Q: The target is a YceI family protein from Saprospirales: MFKLITTFTLVTAFLFLQPDTALLDQLPPAPGTIEFIGDAGTPNVFTFENWGFTQIENAGDPENIRVEAVFDVRSLQCDWKELEKNILKKKDYFFVRKFPEARLLIDGATAIEEGKYTTEALLTLKGISKKVTLVFTLSEEAPYTVHAEGVIQRRMFKFTGDGPKEEVPVKVDAVLEVRQKN

The starting minibinder is: SLSEEEEAILADVIKKANIFKFFFKNPKNLENYLKEVEEAFEDAESVEDLKERFDKIIKKFFAVTDKEDELD

Backbone model:
Amino acid sequence: MFKLITTFTLVTAFLFLQPDTALLDQLPPAPGTIEFIGDAGTPNVFTFENWGFTQIENAGDPENIRVEAVFDVRSLQCDWKELEKNILKKKDYFFVRKFPEARLLIDGATAIEEGKYTTEALLTLKGISKKVTLVFTLSEEAPYTVHAEGVIQRRMFKFTGDGPKEEVPVKVDAVLEVRQKN
Amino acid sequence: SLSEEEEAILADVIKKANIFKFFFKNPKNLENYLKEVEEAFEDAESVEDLKERFDKIIKKFFAVTDKEDELD
Repeated sequence: MFKLITTFTLVTAFLFLQPDTALLDQLPPAPGTIEFIGDAGTPNVFTFENWGFTQIENAGDPENIRVEAVFDVRSLQCDWKELEKNILKKKDYFFVRKFPEARLLIDGATAIEEGKYTTEALLTLKGISKKVTLVFTLSEEAPYTVHAEGVIQRRMFKFTGDGPKEEVPVKVDAVLEVRQKN
Repeated sequence: SLSEEEEAILADVIKKANIFKFFFKNPKNLENYLKEVEEAFEDAESVEDLKERFDKIIKKFFAVTDKEDELD
């Protein structure tokens, strides 16, 4: 009989899902990174590997900016493959069989200080469209880079699974360029 | 004593075992899951053996939680 003696714990869970490398080779590159945190007592970082902008207008005039982005929910990744599969499949979470895609629309923004803006972006997730507050910065000149942050309330989108904190922090770092199809 | 690598694996198993509790809707199924996890901790001959036992438990109880979701 083996009894494990608890010692000091270093929690570093890597890694990659050696993400089915063949699938990644087939996907157009995303314009950057999107991360969000699901925290059910320990934070888990999630990313989408396949996402991009479908429309960008007025990036040089950010208060009149219009941006559309599409996210392939099936491309969700985290360090724990079983958690990833579970939250994609379950109706209380993404329910990806029915809702494989999410969309974000930004239409206008308000300057809150130089180079920094807030917007009420329309997020469509699980077939539900709701406004979410984002704060973002843009580089001064093209090619524009964007850093965006926000907090998503899970219940607004019928993520009713027990355990995770209601508030889901999100951050995006990307080049603001429309994703070209090959 | 455990190596740093073994300590990390153990911590990961404990973390995952605790998170997985939240996917159960039937208290009896949760009880059975927790019993199997406890038995794995008691019976494992090494940290590697514990991880292998735990991975099997998770695979088994994924199917259980899927069935609970279908009935819900």

A: All structures and binding changes here come from a computational model that scores predicted interfaces, not from measurement.

Q: What happens in the first round, when binder Lys15 goes to Glu and Phe22 to His?

A: Predicted affinity falls, and the start remains the incumbent. In its first helix, Lys15 touches target Thr42 and hydrogen-bonds to Asn44, while Phe22 rests on target Ala40 and Gly163. The variant has no reliable pose. Either the reversed charge or the more polar ring could be responsible.

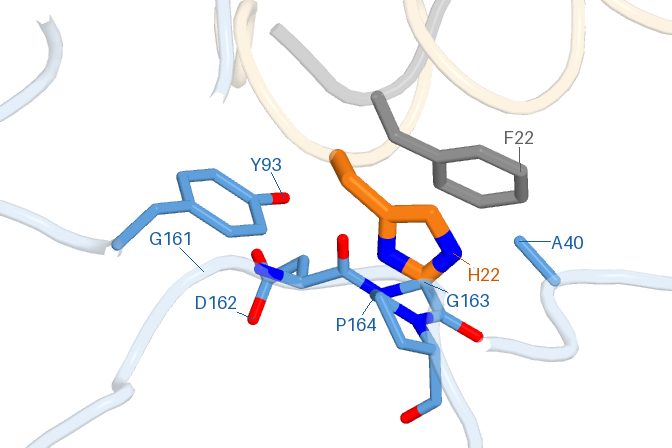
Phe22 to His, overlaid on the incumbent's pose near target Ala40 and Gly163, with the old side chain gray, the new one orange and target residues blue. Here and below, any dashes link polar atoms that lie close in one sampled model; a bond that most other predictions lack is treated as absent in the text.

Q: What about Glu42 to Lys with Phe62 to Met?

A: The pair is inferior by the score and is dropped. Binder Glu42, in the second helix, has no stable target contact, whereas Phe62, in the third, lies against target Asn86. Flexible methionine may replace that ring poorly, but the complex is too uncertain to tell.

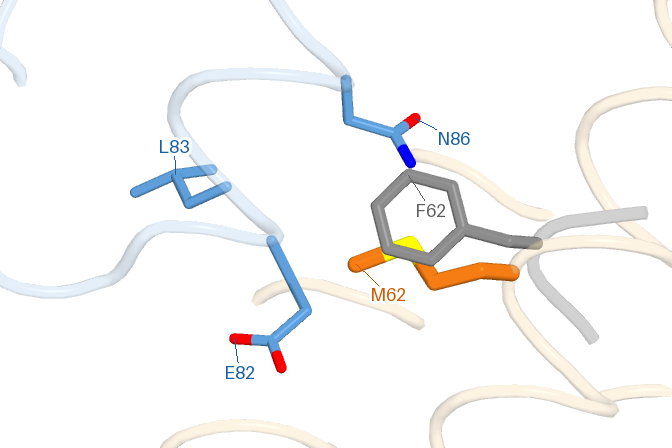
Phe62 to Met beside target Glu82, Leu83 and Asn86.

Q: Next are Phe23 to Asn and Phe62 to Gln.

A: This variant is predicted to bind more weakly, with no dependable placement. In the incumbent, Phe23 of the first helix nestles among target Leu83, Asn86, Ile87, Lys90 and Tyr93. A small amide would probably cover that largely nonpolar patch badly, though the ring against target Asn86 disappears from position 62 too.

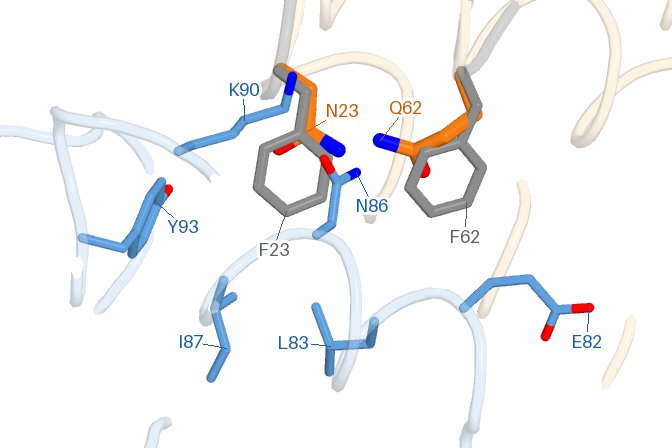
Phe23 to Asn and Phe62 to Gln, overlaid on the incumbent's pose near target Leu83, Asn86, Ile87 and Tyr93.

Q: How do Asp12 to Leu and Lys15 to Met fare?

A: The calculation disfavors them, so neither stays. Binder Asp12, in the first helix, has no lasting target contact to lose. Methionine keeps much of lysine's length but lacks the amine that can hydrogen-bond to target Asn44. That is only a possible cause, since no trustworthy pose emerges.

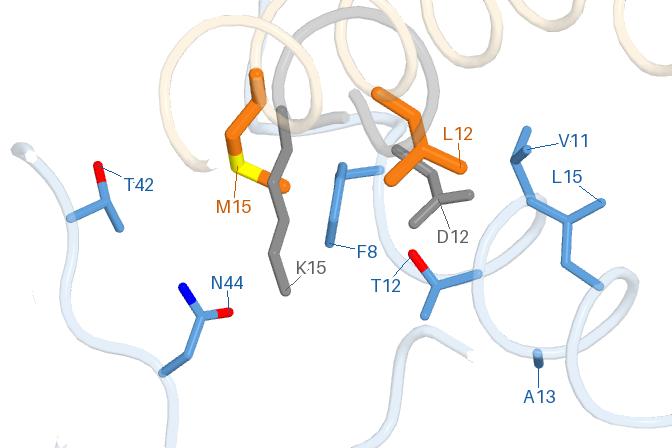
Asp12 to Leu and Lys15 to Met, with target residues including Leu15, Thr42 and Asn44.

Q: And Lys16 to Leu with Ser46 to Gln?

A: They are predicted to diminish binding, and the start holds. Binder Ser46 sits in a loop without steady target contact, but Lys16, in the first helix, lies on target Trp80. Lysine's long chain and positive charge can both suit an aromatic ring, which may matter here. Where leucine would sit is unresolved.

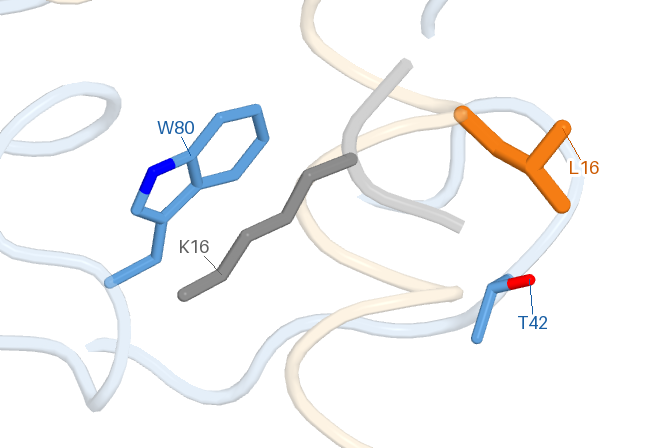
Lys16 to Leu, overlaid on the incumbent's pose near target Thr42 and Trp80.

Q: The next round combines Leu50 to Met and Phe62 to Trp.

A: Predicted affinity rises sharply, making this the incumbent. Where Phe62 met only target Asn86, Trp62 spreads across target Glu82, Leu83, Asn86 and Lys90 and hydrogen-bonds to Glu82. Indole offers both a broad face and a hydrogen-bond donor. The pose shifts, separating binder Phe23 from target Asn86, binder Ile58 from target Glu82, and loosening binder Asp69's packing against target Lys90.

Position 50, also in the third helix, has no steady target contact with either residue. Tryptophan is the more visible explanation, but methionine could contribute through the binder's own packing.

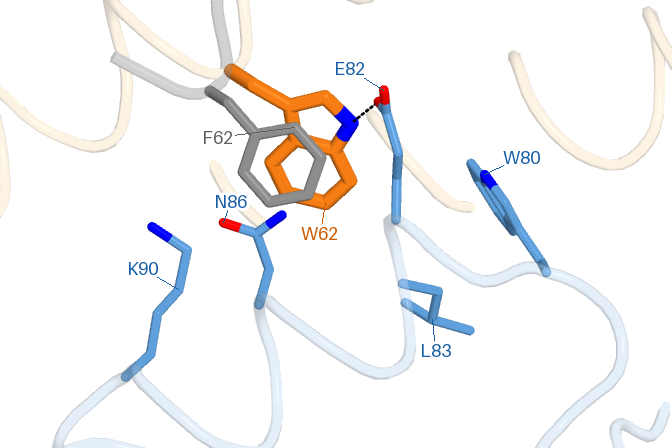
Phe62 to Trp among target Glu82, Leu83, Asn86 and Lys90.

Q: What follows from Lys15 to Val and Ile19 to Trp?

A: The result is inferior by the score and is set aside. Ile19, in the first helix, touches target Trp80. Trp19 also reaches target Gly38, Ala40, Asn44, Phe46, Leu83 and Ile87, and hydrogen-bonds to Asn44. Val15 keeps target Thr42 but loses lysine's bond to Asn44.

As the pose moves, binder Phe22, Phe23 and Trp62 gain target Pro164, Asn86 and Trp80 respectively. However, Trp62 leaves target Lys90, and binder Lys25 loses its salt bridge to target Asp92. Those losses may outweigh the gains, so broader contact is no guarantee.

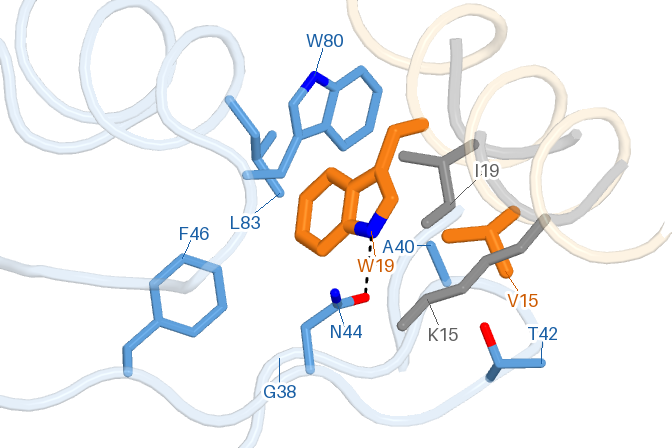
Lys15 to Val and Ile19 to Trp near target Thr42, Asn44, Phe46 and Trp80.

Q: What about Phe23 to Ser with Trp62 to His?

A: The calculation strongly disfavors this pair and finds no convincing pose. The incumbent stays. Both binder side chains shrink, probably exposing target Leu83, which both touched, and leaving target Ile87 and Tyr93 without Phe23's cover. Their separate effects are unknown.

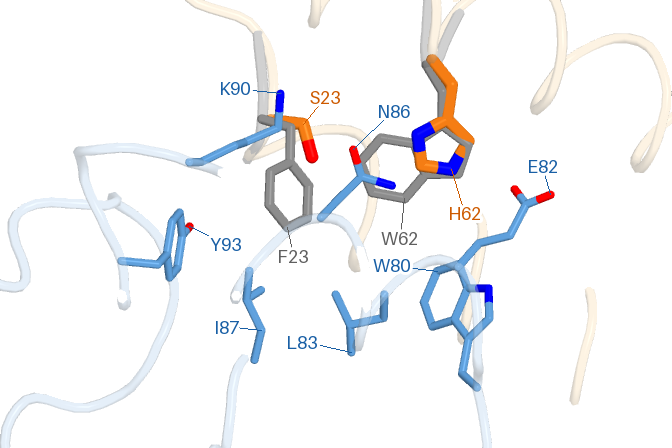
Phe23 to Ser and Trp62 to His, overlaid on the incumbent's pose near target Glu82, Leu83, Ile87 and Tyr93.

Q: And Trp62 to Gln alone?

A: It is predicted to bind more tightly and becomes the incumbent. Gln62 trades tryptophan's packing and its bond to target Glu82 for a hydrogen bond to target Asn86, a natural pairing of amides. In the shifted pose, binder Phe23 again packs against target Asn86 and binder Asp69 against target Lys90, while binder Lys15 loses its bond to target Asn44.

Bulk at position 62 thus appears unnecessary. The earlier setback with Gln62 now points toward Phe23 to Asn, although that variant also lacked Met50.

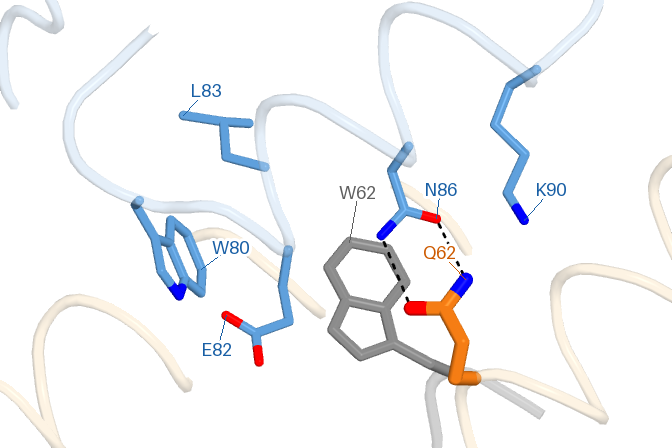
Trp62 to Gln beside target Glu82, Leu83, Asn86 and Lys90.

Q: How does Glu4 to Pro with Phe22 to Leu turn out?

A: These mutations are predicted to boost binding, and both carry forward. Leu22 keeps target Ala40 and Gly163 and adds Pro164, while binder Ile19 now reaches target Leu83. A compact nonpolar side chain may fit this loop surface better. Position 4 has no stable target contact before or after, but proline is often tolerated near a helix's beginning, and its share cannot be separated.

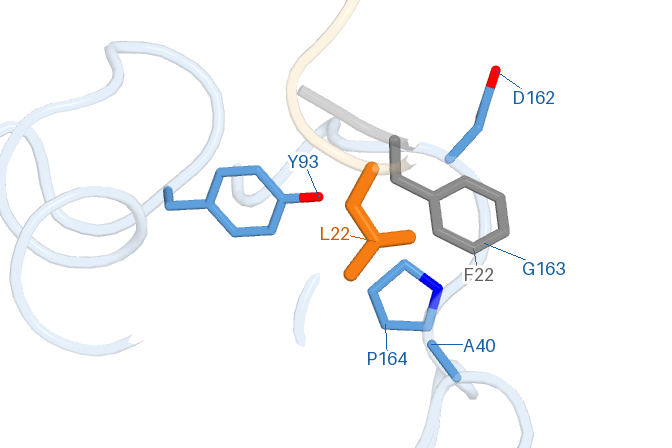
Phe22 to Leu beside target Ala40, Gly163 and Pro164.

Q: Then come Lys15 to Tyr and Lys16 to Glu.

A: Predicted affinity drops steeply, leaving the incumbent in place. Its lysines rest on target Thr42 and Trp80 respectively. The variant cannot be placed reliably, but tyrosine may crowd the first site, and a negative charge may suit the tryptophan's face poorly.

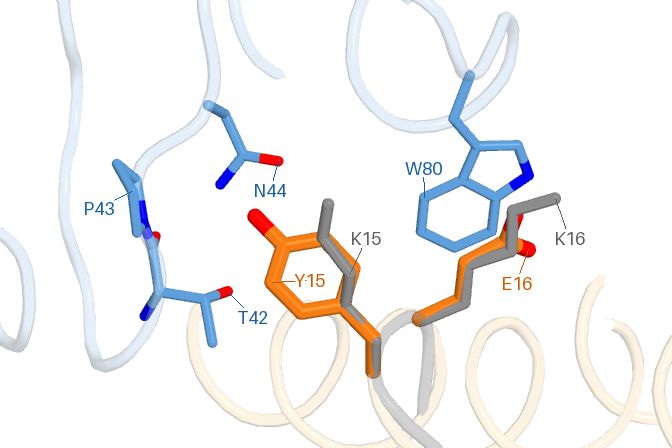
Lys15 to Tyr and Lys16 to Glu, overlaid on the incumbent's pose near target Thr42, Asn44 and Trp80.

Q: What do Lys16 to Phe and Phe23 to Met do?

A: They are far inferior by the score and are discarded, with no credible pose. Both replacements are hydrophobic, yet one removes the charge beside target Trp80 and the other the flat ring against target Leu83, Ile87 and Tyr93. Nonpolar character alone seems insufficient at one or both positions.

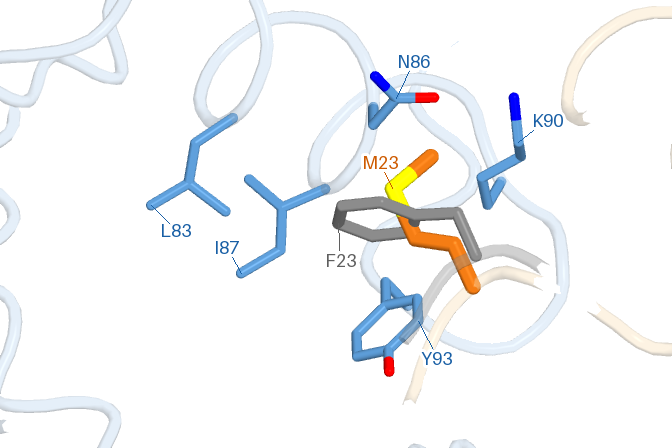
Phe23 to Met, overlaid on the incumbent's pose near target Leu83, Ile87 and Tyr93.

Q: And Glu70 to Asp?

A: Predicted binding is essentially unchanged, so the incumbent keeps Glu70. Either acid, in the binder's third helix, only grazes target Lys91. Shortening such a peripheral side chain while keeping its charge plausibly matters little.

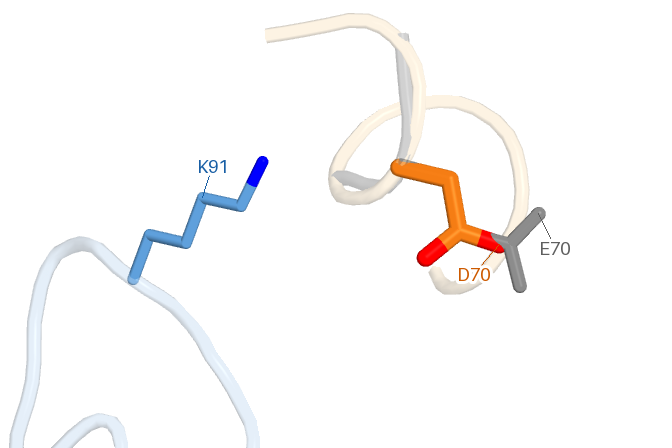
Glu70 to Asp near target Lys91.

Q: What about Lys16 to Met with Phe23 to Glu?

A: This pair is predicted to bind much more weakly and is not kept. Its pose is uncertain. Glutamate would bring a charge to Phe23's site against target Leu83 and Ile87, where burial is probably costly, while methionine removes the charge next to target Trp80.

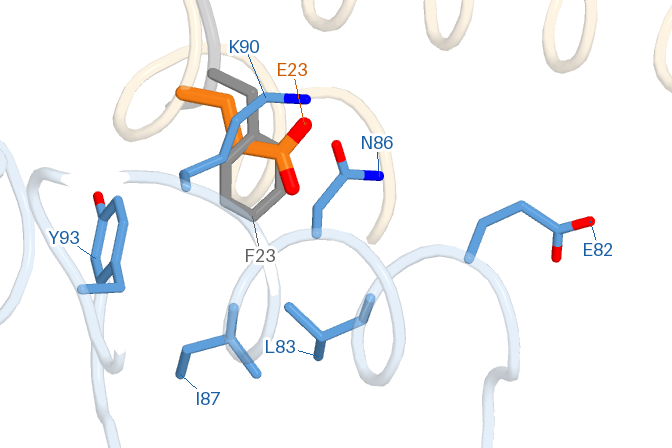
Phe23 to Glu, overlaid on the incumbent's pose near target Leu83, Ile87, Lys90 and Tyr93.

Q: How does Phe20 to Tyr compare?

A: It is about level by the score, and Phe20 stays. Both rings pack against target Trp80 from the binder's first helix. The added hydroxyl gains no target hydrogen bond, which may explain the indifference.

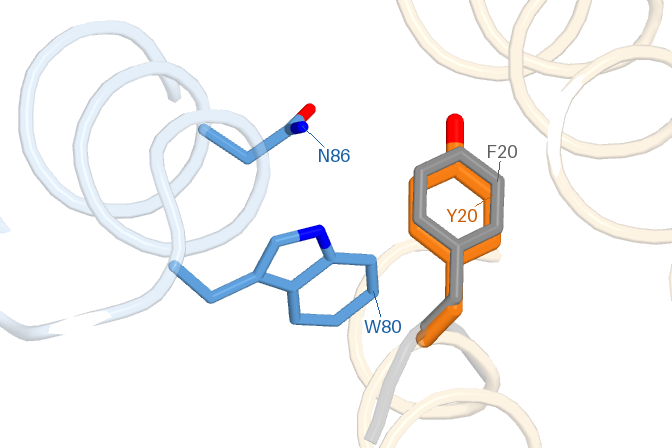
Phe20 to Tyr near target Trp80 and Asn86.

Q: Which design is best overall?

A: The incumbent carrying Pro4, Leu22, Met50 and Gln62, which has a confidently modelled interface and is far superior to the start by the score.

Its sequence is: SLSPEEEAILADVIKKANIFKLFFKNPKNLENYLKEVEEAFEDAESVEDMKERFDKIIKKFQAVTDKEDELD

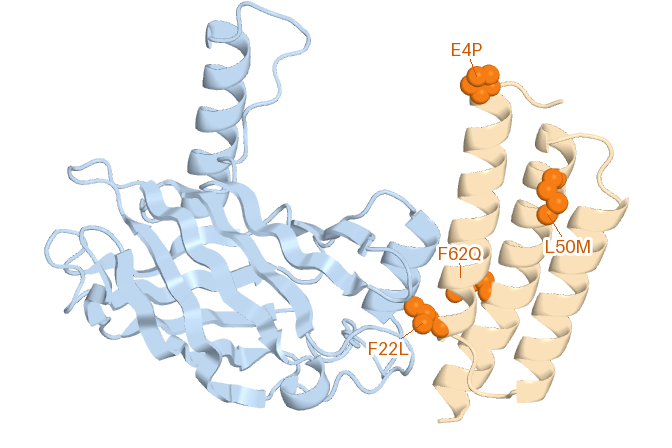
The final complex, with the target pale blue, the binder pale orange and side chains that differ from the start as orange spheres.

Q: What does this target want from a binder?

A: The predictions favor nonpolar cover of target Trp80 and the neighboring helix. Binder Lys16, Ile19, Phe20, Phe54 and Ile58 gather around that tryptophan, with tyrosine also acceptable at position 20. Binder Phe23 covers target Leu83, Ile87 and Tyr93, Leu22 fits against target Ala40, Gly163 and Pro164, and Lys15 rests on target Thr42.

Polar partners complete the modelled interface. Binder Gln62 hydrogen-bonds to target Asn86, a preference over tryptophan shown by a single mutation. Binder Asp66 forms salt bridges with target Lys89 and Lys90, Thr65 and Asp69 hydrogen-bond to target Lys90 and Lys91 respectively, and Lys25 pairs with target Asp92.

The calculations argue against replacing binder Phe23, Lys15 or Lys16, or enlarging Ile19 to tryptophan, though each such mutation came with another. They favor keeping the aromatic ring at 23, both lysines, and matching hydrogen bonds and charges around the edge over simply adding bulk.